A minibinder against a peptidase M15A domain

A cysteine, with a leucine beside it, marked the helical patch addressed on this target, a peptidase M15A C-terminal domain-containing protein. The binder was an 86-residue helical minibinder. All structures and binding effects described here were predicted by computation, and none was measured in a laboratory.

Target sequence: METNGISGLSAYRIFATETKTSTLSPMRYFNYQEFEDSATARRDGIDNSLTPVAQQMVTILVEMLLDPLRRVWGRPIVISSGYRCPELNILIGGAKHSHHLLGCAADLIAGSPDDHRLLFRLIQETHELCGLEFTQLILEPGARWIHISYVPGNLRCQVIDKEKSPN

Starting binder sequence: DEEEEAERFFFFKMMDMRRAYKFLKAKVEKGEASKEEVKNKLKLFKATASALKELVKSLGLEDNSFIQFTLDNIDGAVEGVEELLK

Predicted complex (target, then binder):
Amino acid sequence: METNGISGLSAYRIFATETKTSTLSPMRYFNYQEFEDSATARRDGIDNSLTPVAQQMVTILVEMLLDPLRRVWGRPIVISSGYRCPELNILIGGAKHSHHLLGCAADLIAGSPDDHRLLFRLIQETHELCGLEFTQLILEPGARWIHISYVPGNLRCQVIDKEKSPN
Amino acid sequence: DEEEEAERFFFFKMMDMRRAYKFLKAKVEKGEASKEEVKNKLKLFKATASALKELVKSLGLEDNSFIQFTLDNIDGAVEGVEELLK
């Protein structure tokens, strides 16, 4: 019943933690502003600034998932949607319990739909082969972006492929 | 930069070897791999792991924790193939 070299806070936590220690900044490839930025929030005058708790969650998301993935992906990853304050989430029709409300999720643009399929597979393989943990990984309709979340205490590693879903 | 390129190189070598191990394990479980095939794969895995460790030393990257993580997982794949012969 044992998995190959993988346990609780095992070798993958060392992988993510150790990559952080080599930089002048705690977040190597991303900054907090990328997670606050929303054209919708600016247009409608909504303050989407990270709360202190959401900022802590974004830090964890970046350290445990996004920086390591960007490092091995080797190409830019754009945050199209990160933190959503409650007002913003309602306005854009987000789910009532969206992980974006917690600062625990990001929508990723990595290029073309083909790039999204490759990145989606890379994340899955890193989980399968090396024990990468996450809460949700979603390939959205048409492979137009990737949703990923990291909710401490709920790392269920759920993978959802919606590429061929209608709409 | 050159260190990031090395990190990606070792990461994908690790992924290749772990994938090859899982494929070989599945073949053994289906009765589709001979002991000779497994022994030959084990030799290749050991030679590759040794060569990668020597490369880390020649690059001066022995203290890179990310690369060491990849080497540990490569050793895990070698150990996995060894278990298939028992």
């Amino acid at each position: 019943m044992e998995t190959n070299g993988i346990s609780g806070l095992s070798a993958y936590r060392i992988f993510a933690t150790e990559t952080k220690t080599s930089t002048l900044s705690p977040m190597r490839y991303f900054n907090y502003q990328e997670f606050e930025d929303s054209a919708t929030a600016r247009r409608d005058g909504i303050d989407n600034s990270l709360t202190p708790v959401a900022q802590q969650m974004v830090t964890i998301l970046v350290e445990m998932l996004l920086d390591p993935l960007r490092r091995v992906w080797g190409r830019p990853i754009v945050i199209s949607s990160g933190y959503r304050c409650p007002e913003l989430n309602i306005l854009i029709g987000g789910a009532k319990h969206s992980h974006h409300l917690l600062g625990c999720a990001a929508d990723l643009i990595a290029g073309s739909p083909d790039d999204h399929r490759l990145l989606f597979r890379l994340i899955q393989e890193t989980h399968e082969l090396c024990g990468l943990e996450f809460t949700q990984l979603i390939l959205e309709p048409g492979a137009r972006w990737i949703h990923i979340s990291y909710v401490p205490g709920n790392l269920r590693c759920q993978v959802i492929d919606k590429e061929k879903s209608p709409n | 930069d050159e260190e990031e390129e090395a990190e990606r190189f070792f990461f994908f070598k690790m992924m290749d070897m772990r994938r090859a191990y899982k494929f070989l394990k599945a073949k053994v479980e289906k009765g589709e791999a001979s002991k000779e095939e497994v022994k030959n794969k084990l030799k290749l895995f050991k030679a590759t792991a040794s060569a990668l460790k020597e490369l880390v030393k020649s690059l001066g990257l022995e203290d890179n924790s990310f690369i060491q993580f990849t080497l540990d997982n490569i050793d895990g794949a070698v150990e996995g193939v060894e278990e298939l012969l028992k």

At the start, the binder's first helix made most of the contacts. Its Phe11, Phe12, Met14 and Met15 covered a largely hydrophobic stretch of the target comprising Val72, Leu122, Thr126, Leu129 and Cys130. Binder Glu4, Glu7 and Arg19 formed salt bridges with target Arg28, Arg71 and Glu125, respectively. From the third helix, binder Phe66 and Phe69 rested against target Phe15. Each mutant was built on the best design so far and compared with it.

If the binder underwent p.Leu59Lys/p.Asn73Met, its complex with the target was predicted to form far more readily. Asn73, on the third helix, had made no steady contact, whereas methionine reached target Ile6 and Cys130. Position 59, on the second helix, stayed clear of the target. A flexible, nonpolar side chain extending the hydrophobic interface was the plausible cause, although the mutations were not separated. Both were carried forward.

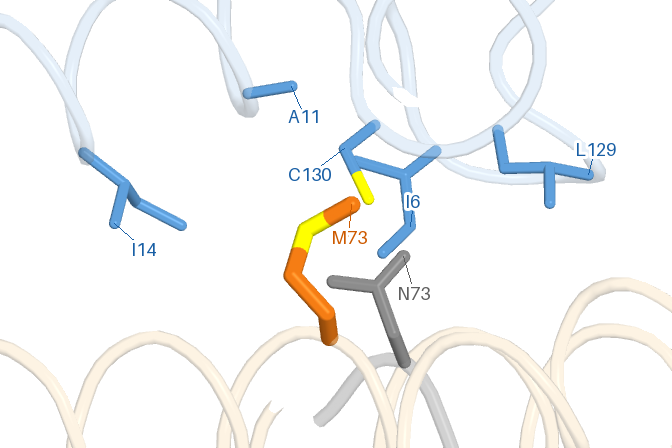
The p.Asn73Met site, with the old side chain in gray, the new one in orange and target residues, including Ile6 and Cys130, in blue. Only one of the repeated predictions is pictured each time, with dashes for its possible hydrogen bonds; the text counts only contacts that most of the models share.

With p.Met15Tyr/p.Arg18Met, predicted binding suffered badly. Binder Met15 had lain against target Glu125, Thr126 and Leu129, and Arg18 had hydrogen-bonded to the Leu129 backbone. The mutant could not be placed reliably on the target. Methionine cannot donate that hydrogen bond, and a rigid tyrosine may have fitted poorly where a pliable chain had been.

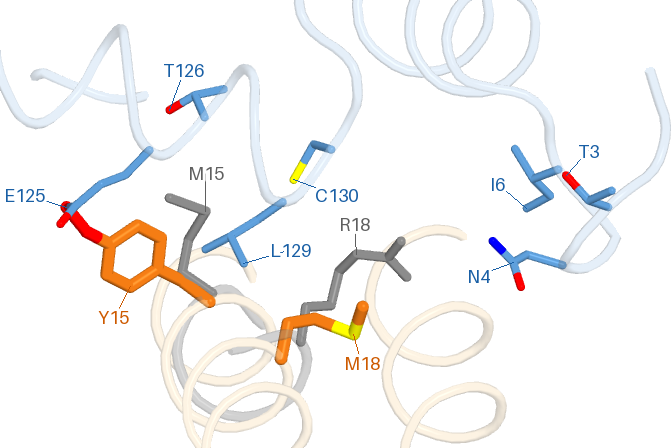
The p.Met15Tyr/p.Arg18Met sites with target Glu125, Thr126 and Leu129.

Benchmarked against the best design so far, p.Glu4Gln/p.Phe12Gln ranked far lower for predicted binding, and its position on the target was uncertain. Binder Glu4 had paired with target Arg28 and hydrogen-bonded to Tyr29, while Phe12 had covered target Leu122. Glutamine offered neither the charge of the first nor the nonpolar ring of the second, so either loss could have been responsible.

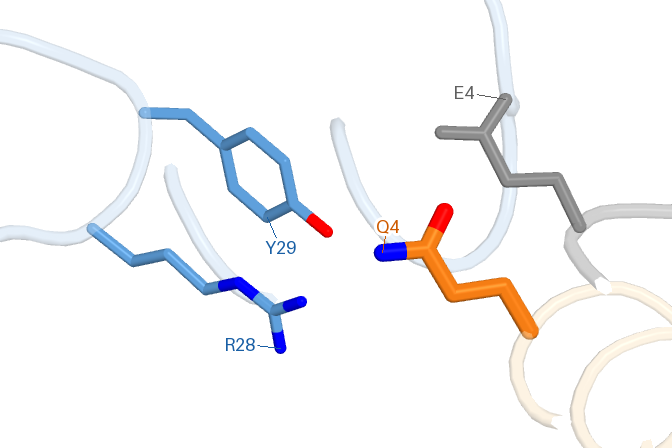
The p.Glu4Gln site with target Arg28 and Tyr29.

The p.Arg18Gly/p.Tyr21Leu pair was predicted to be strongly detrimental to binding. Glycine only grazed target Leu129, where arginine had bonded to the backbone, and Leu21 gave up tyrosine's faint contact with target Asn4. Binder Lys22 gained a salt bridge to target Glu128, but Arg19 no longer leaned on Leu129 and Met73 left Cys130. This end of the interface seemed to have loosened, perhaps also because glycine destabilizes helices.

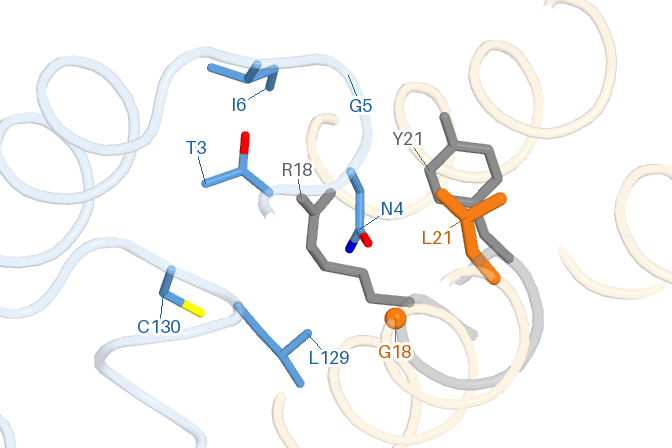
The p.Arg18Gly/p.Tyr21Leu sites with target Asn4, Leu129 and Cys130.

For the p.Arg19Gln/p.Phe66Lys mutant, computed affinity declined sharply, and no dependable binding arrangement emerged. Binder Arg19 had formed a salt bridge with target Glu125 and lain along Leu129, while Phe66 had nestled against target Glu18, Arg71 and Val72. Neutral glutamine could not keep the ion pair, and lysine may have brought an unwelcome positive charge near Arg71.

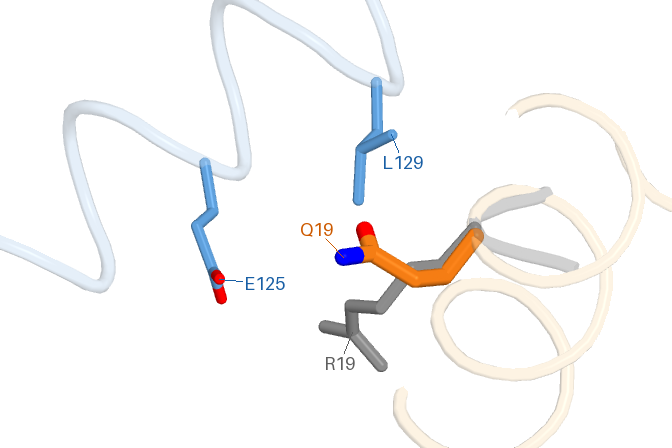
The p.Arg19Gln site with target Glu125 and Leu129, the mutant laid onto the earlier design's pose.

Our model suggested that p.Glu4Thr/p.Arg18Tyr/p.Lys22Gly greatly hindered recognition of the target. The mutant had no trustworthy placement. It gave up the glutamate that held target Arg28 and Tyr29, the arginine that bonded to target Leu129, and a lysine that had only brushed target Glu2, Glu128 and Leu129. Weakening polar anchors at both ends of the contact helix could account for the result.

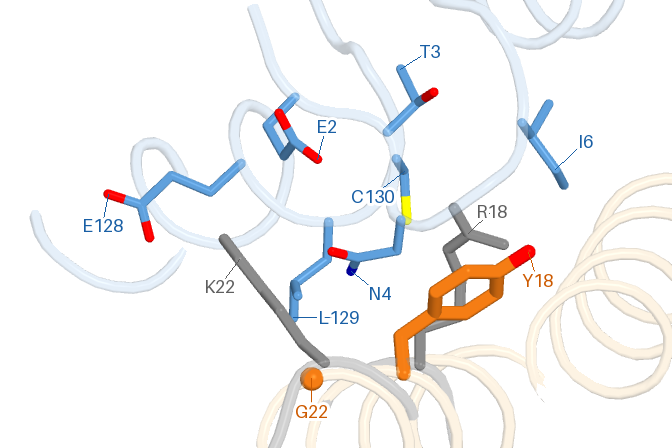
The p.Arg18Tyr/p.Lys22Gly sites with target Glu2, Glu128 and Leu129, the mutant laid onto the earlier design's pose.

If the binder carried p.Arg8Pro/p.Arg18Ile/p.Ser65Asn, the complex was expected to form far less readily, and its geometry was left in doubt. Binder Arg8 had lain over target Val72 and Gly74, whereas Ser65 had scarcely reached target Glu18. Proline lacks the backbone hydrogen a helix needs and probably distorted the first helix, while isoleucine could not supply Arg18's hydrogen bond.

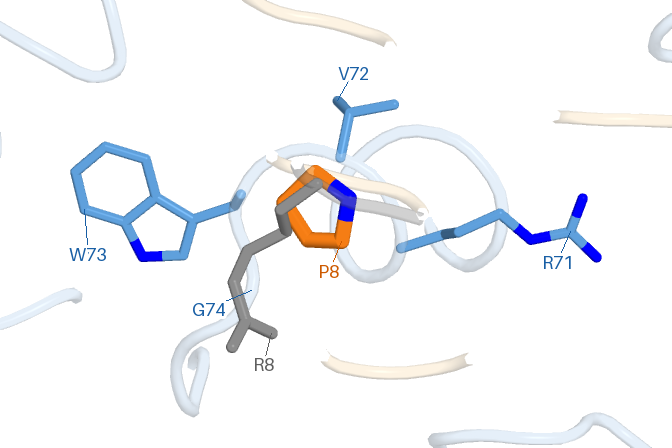
The p.Arg8Pro site with target Arg71, Val72, Trp73 and Gly74.

In the case of p.Arg19Lys/p.Phe66Tyr, modelled binding suffered. Lys19 preserved both the salt bridge to target Glu125 and the contact with Leu129. Tyr66 stayed against target Arg71 but exchanged Glu18 and Val72 for Phe15. The added hydroxyl may have shifted the ring unfavorably, though lysine might also have been a weaker partner than arginine.

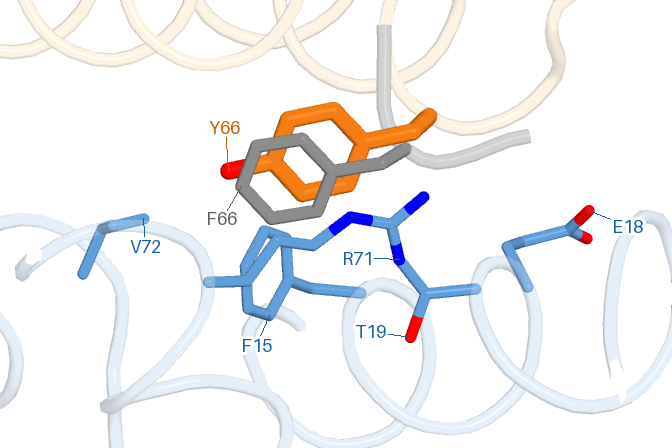
The p.Phe66Tyr site with target Phe15, Glu18, Arg71 and Val72.

Set against the best design so far, p.Arg18Trp/p.Phe69Trp ranked much lower in predicted binding. Trp18 packed against target Ile6 and Leu129 but lost the backbone hydrogen bond. Trp69 kept phenylalanine's contacts with target Ile14 and Phe15 and added Cys130. Elsewhere, binder Phe11 parted from target Thr126, and Arg19 from Leu129. The extra bulk at one or both positions may have unsettled the first helix.

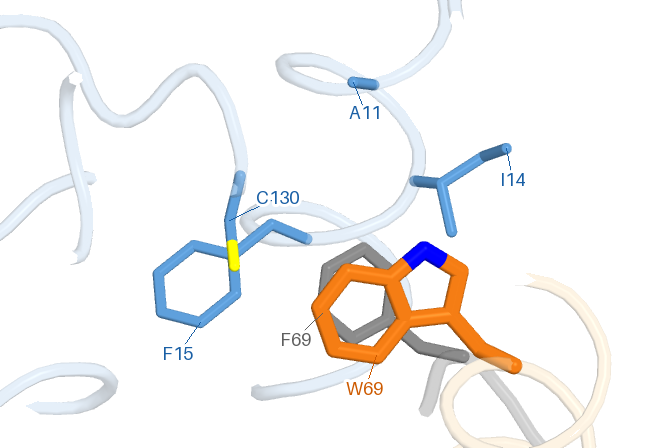
The p.Phe69Trp site with target Ile14, Phe15 and Cys130.

The p.Phe11Val/p.Phe12Ala combination was likely, by prediction, to be very detrimental to binding, and it yielded no credible bound structure. Binder Phe11 had covered target Val72 and Thr126, and Phe12 had covered Leu122. Shrinking both rings presumably left a gap in the hydrophobic middle of the interface.

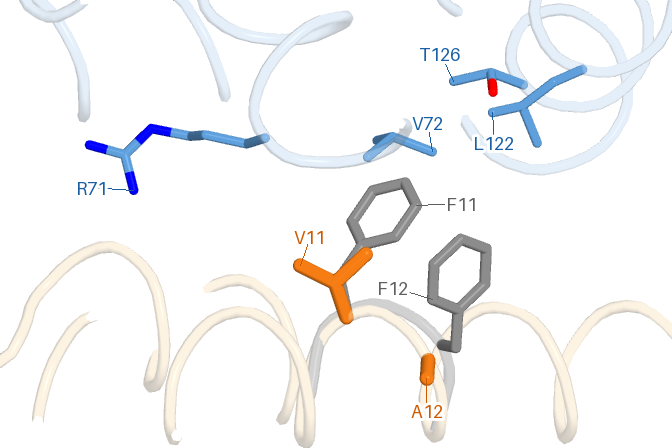
The p.Phe11Val/p.Phe12Ala sites with target Val72, Leu122 and Thr126.

For p.Phe9Tyr/p.Phe69Trp, predicted affinity improved. Position 9 had no steady target contact with either side chain. The larger ring of Trp69 again spanned target Ile14, Phe15 and Cys130, this time with binder Arg18 retained. That pointed to p.Arg18Trp as the cause of the earlier decline and to Trp69 as the source of this gain, although Tyr9 could have contributed. This mutant became the best design so far.

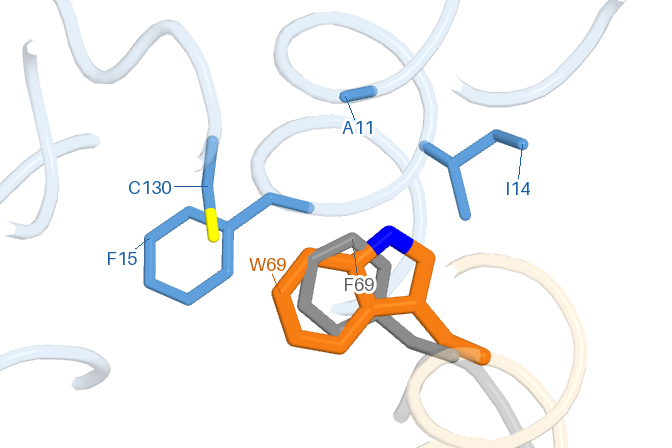
The p.Phe69Trp site among target Ala11, Ile14, Phe15 and Cys130.

The model indicated that p.Ser34Thr/p.Val56Ala had little effect on recognition of the target. Neither position, one in a binder loop and the other on the second helix, engaged the target before or after. Binder Lys22 slipped off target Leu129 at no evident cost. The mutations were not kept.

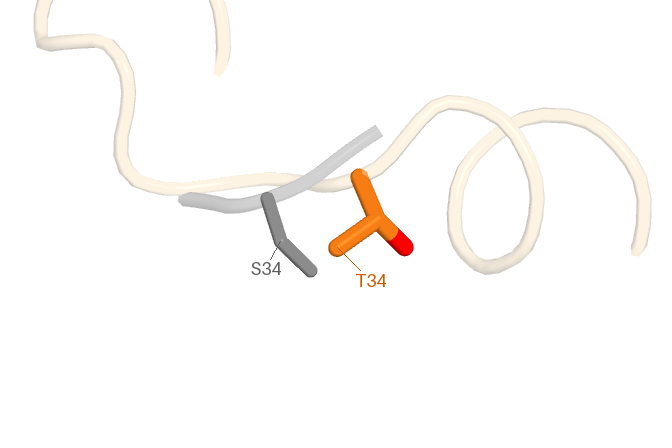
The p.Ser34Thr site, with no target residue close enough to be drawn.

If the binder underwent p.Glu29Ala/p.Phe66Leu, the complex was predicted to form less readily. Position 29 made no lasting contact in either form. Leu66 still touched target Arg71 and gained a backbone hydrogen bond to target Glu18. A flat aromatic face may suit the arginine better than a branched chain does, though an indirect effect of Ala29 was not excluded.

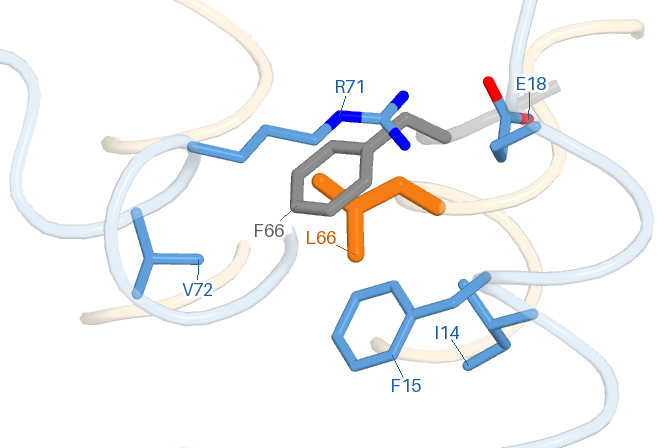
The p.Phe66Leu site with target Phe15, Glu18 and Arg71.

As for p.Ser34Thr/p.Asp72Lys, computed binding was essentially unaffected. Thr34 again stayed away from the target. On the third helix, Asp72 had made no steady contact and lysine only skimmed target Ile6, while binder Arg19 lost its packing against Leu129. The charge reversal seemed too peripheral to matter, and the best design so far stood.

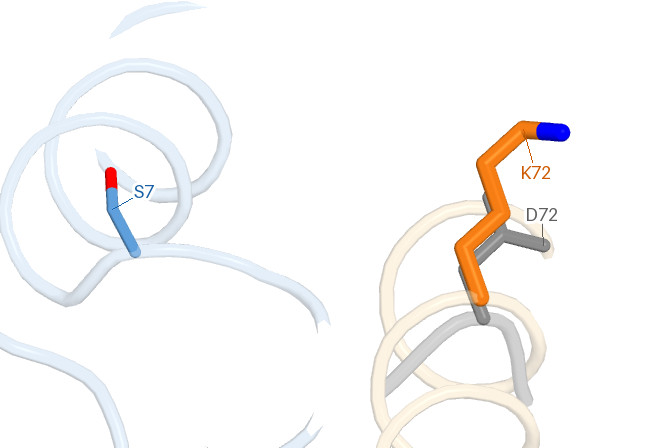
The p.Asp72Lys site with target Ser7.

Compared with the best design so far, p.Arg8Ser/p.Arg18Val ranked far lower for expected binding. Ser8 hydrogen-bonded to the backbone of target Val72 instead of lying across Val72 and Gly74. Val18 traded arginine's hydrogen bond for packing against target Ile6 and Leu129. The binder shifted, bringing its Glu7 against target Arg71 and its Tyr21 against Ile6, but drawing Met15 off Thr126. The new contacts apparently did not make up for the two long arginines.

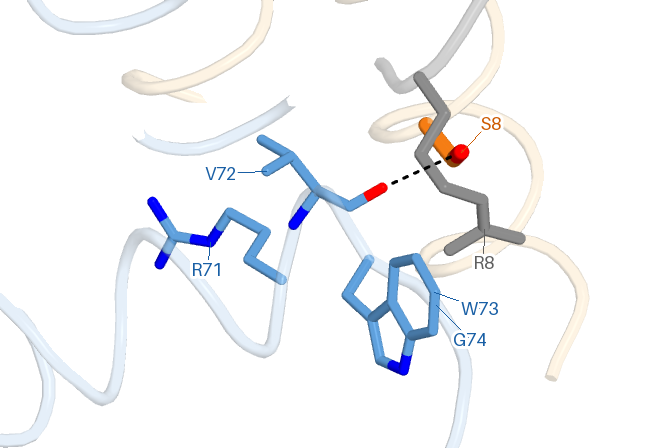
The p.Arg8Ser site with target Arg71, Val72 and Gly74.

The p.Phe11Pro/p.Phe66Ile pair was predicted to be highly detrimental to binding, with no convincing placement on the target. Binder Phe11 had rested on target Phe15 and Val72, and Phe66 on Arg71. Both rings were removed, and the proline probably also kinked the main contact helix.

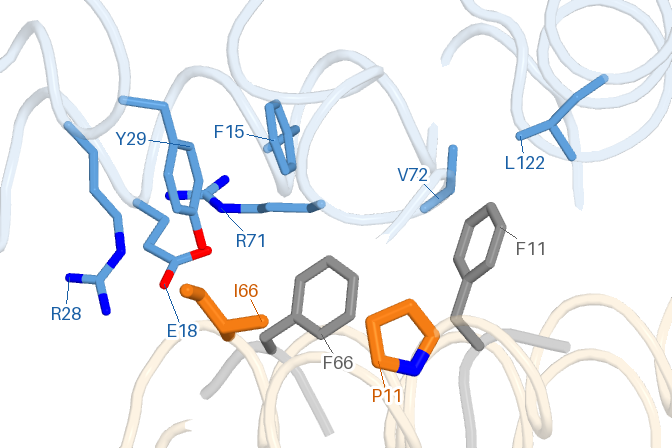
The p.Phe11Pro/p.Phe66Ile sites with target Phe15, Arg71 and Val72.

For the p.Ala51Glu/p.Asp72Lys/p.Val81Phe mutant, modelled affinity improved. None of these positions, on the second and third helices, held a steady target contact before or after, so the contacts did not explain the gain. Lys72 had been part of a neutral pair earlier, hinting that Glu51 or Phe81 acted through the binder's own fold. All three mutations were carried forward.

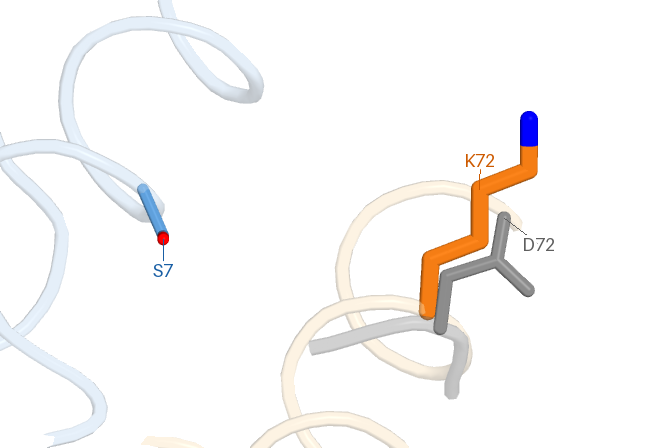
The p.Asp72Lys site near target Ser7.

Our model suggested that p.Phe23Asp/p.Ile74Ala left recognition of the target about the same. These positions lay on the two contact helices, but neither engaged the target with its old or new side chain, which probably explained the tolerance. The mutations were not adopted.

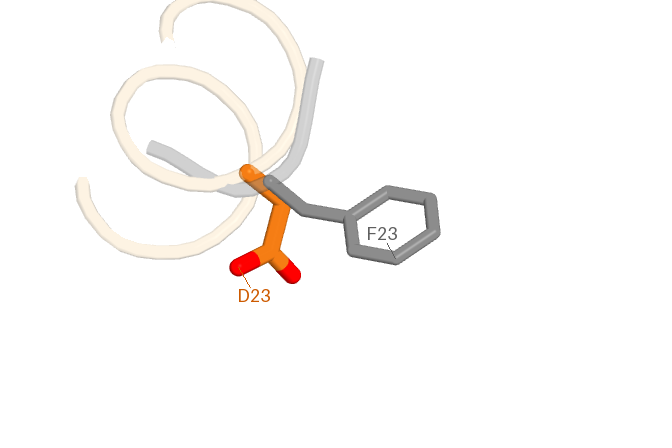
The p.Phe23Asp site, with no target residue near enough to be shown.

The best design overall carried p.Phe9Tyr/p.Ala51Glu/p.Leu59Lys/p.Phe69Trp/p.Asp72Lys/p.Asn73Met/p.Val81Phe. Its predicted binding was far better than that of the starting design, and its interface was modelled with confidence.

Final binder sequence: DEEEEAERYFFFKMMDMRRAYKFLKAKVEKGEASKEEVKNKLKLFKATASELKELVKSKGLEDNSFIQWTLKMIDGAVEGFEELLK

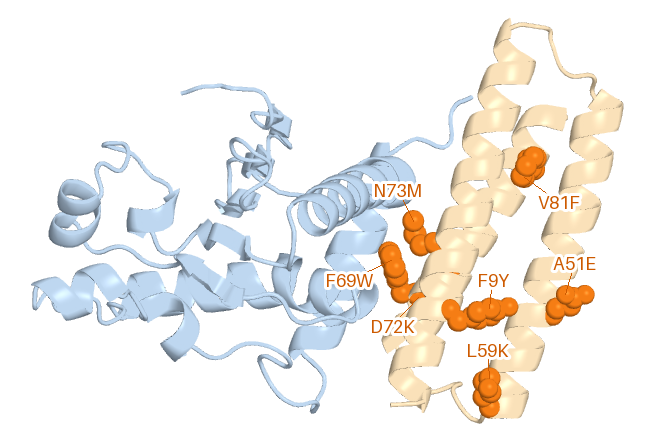
The whole final complex, with the target in pale blue, the binder in pale orange and side chains that differ from the start as orange spheres.

For this target, the predictions favored a hydrophobic center flanked by complementary charges. On the binder's first helix, that meant aromatic rings at 11 and 12 over target Val72, Thr126 and Leu122, and methionines at 14 and 15 against Cys130 and Leu129. Glutamates at 4 and 7 met target Arg28 and Arg71, Arg8 covered Val72 and Gly74, and Arg19 met Glu125. In the final model, binder Lys22 and Lys25 also reached target Glu128 and Glu2. Arginine was preferred at 18, where it bonded to the Leu129 backbone, and every mutant lacking it fared far worse. On the third helix, the predictions favored phenylalanine at 66 beside target Arg71, tryptophan at 69 across Phe15 and Cys130, and methionine at 73 against Cys130.

The predictions argued against proline or glycine in the contact helix, smaller or polar replacements for the interface rings, neutralizing the salt bridges, and trading Arg18's hydrogen bond for hydrophobic packing. Because mutations always came in groups, these preferences for individual positions remained inferences.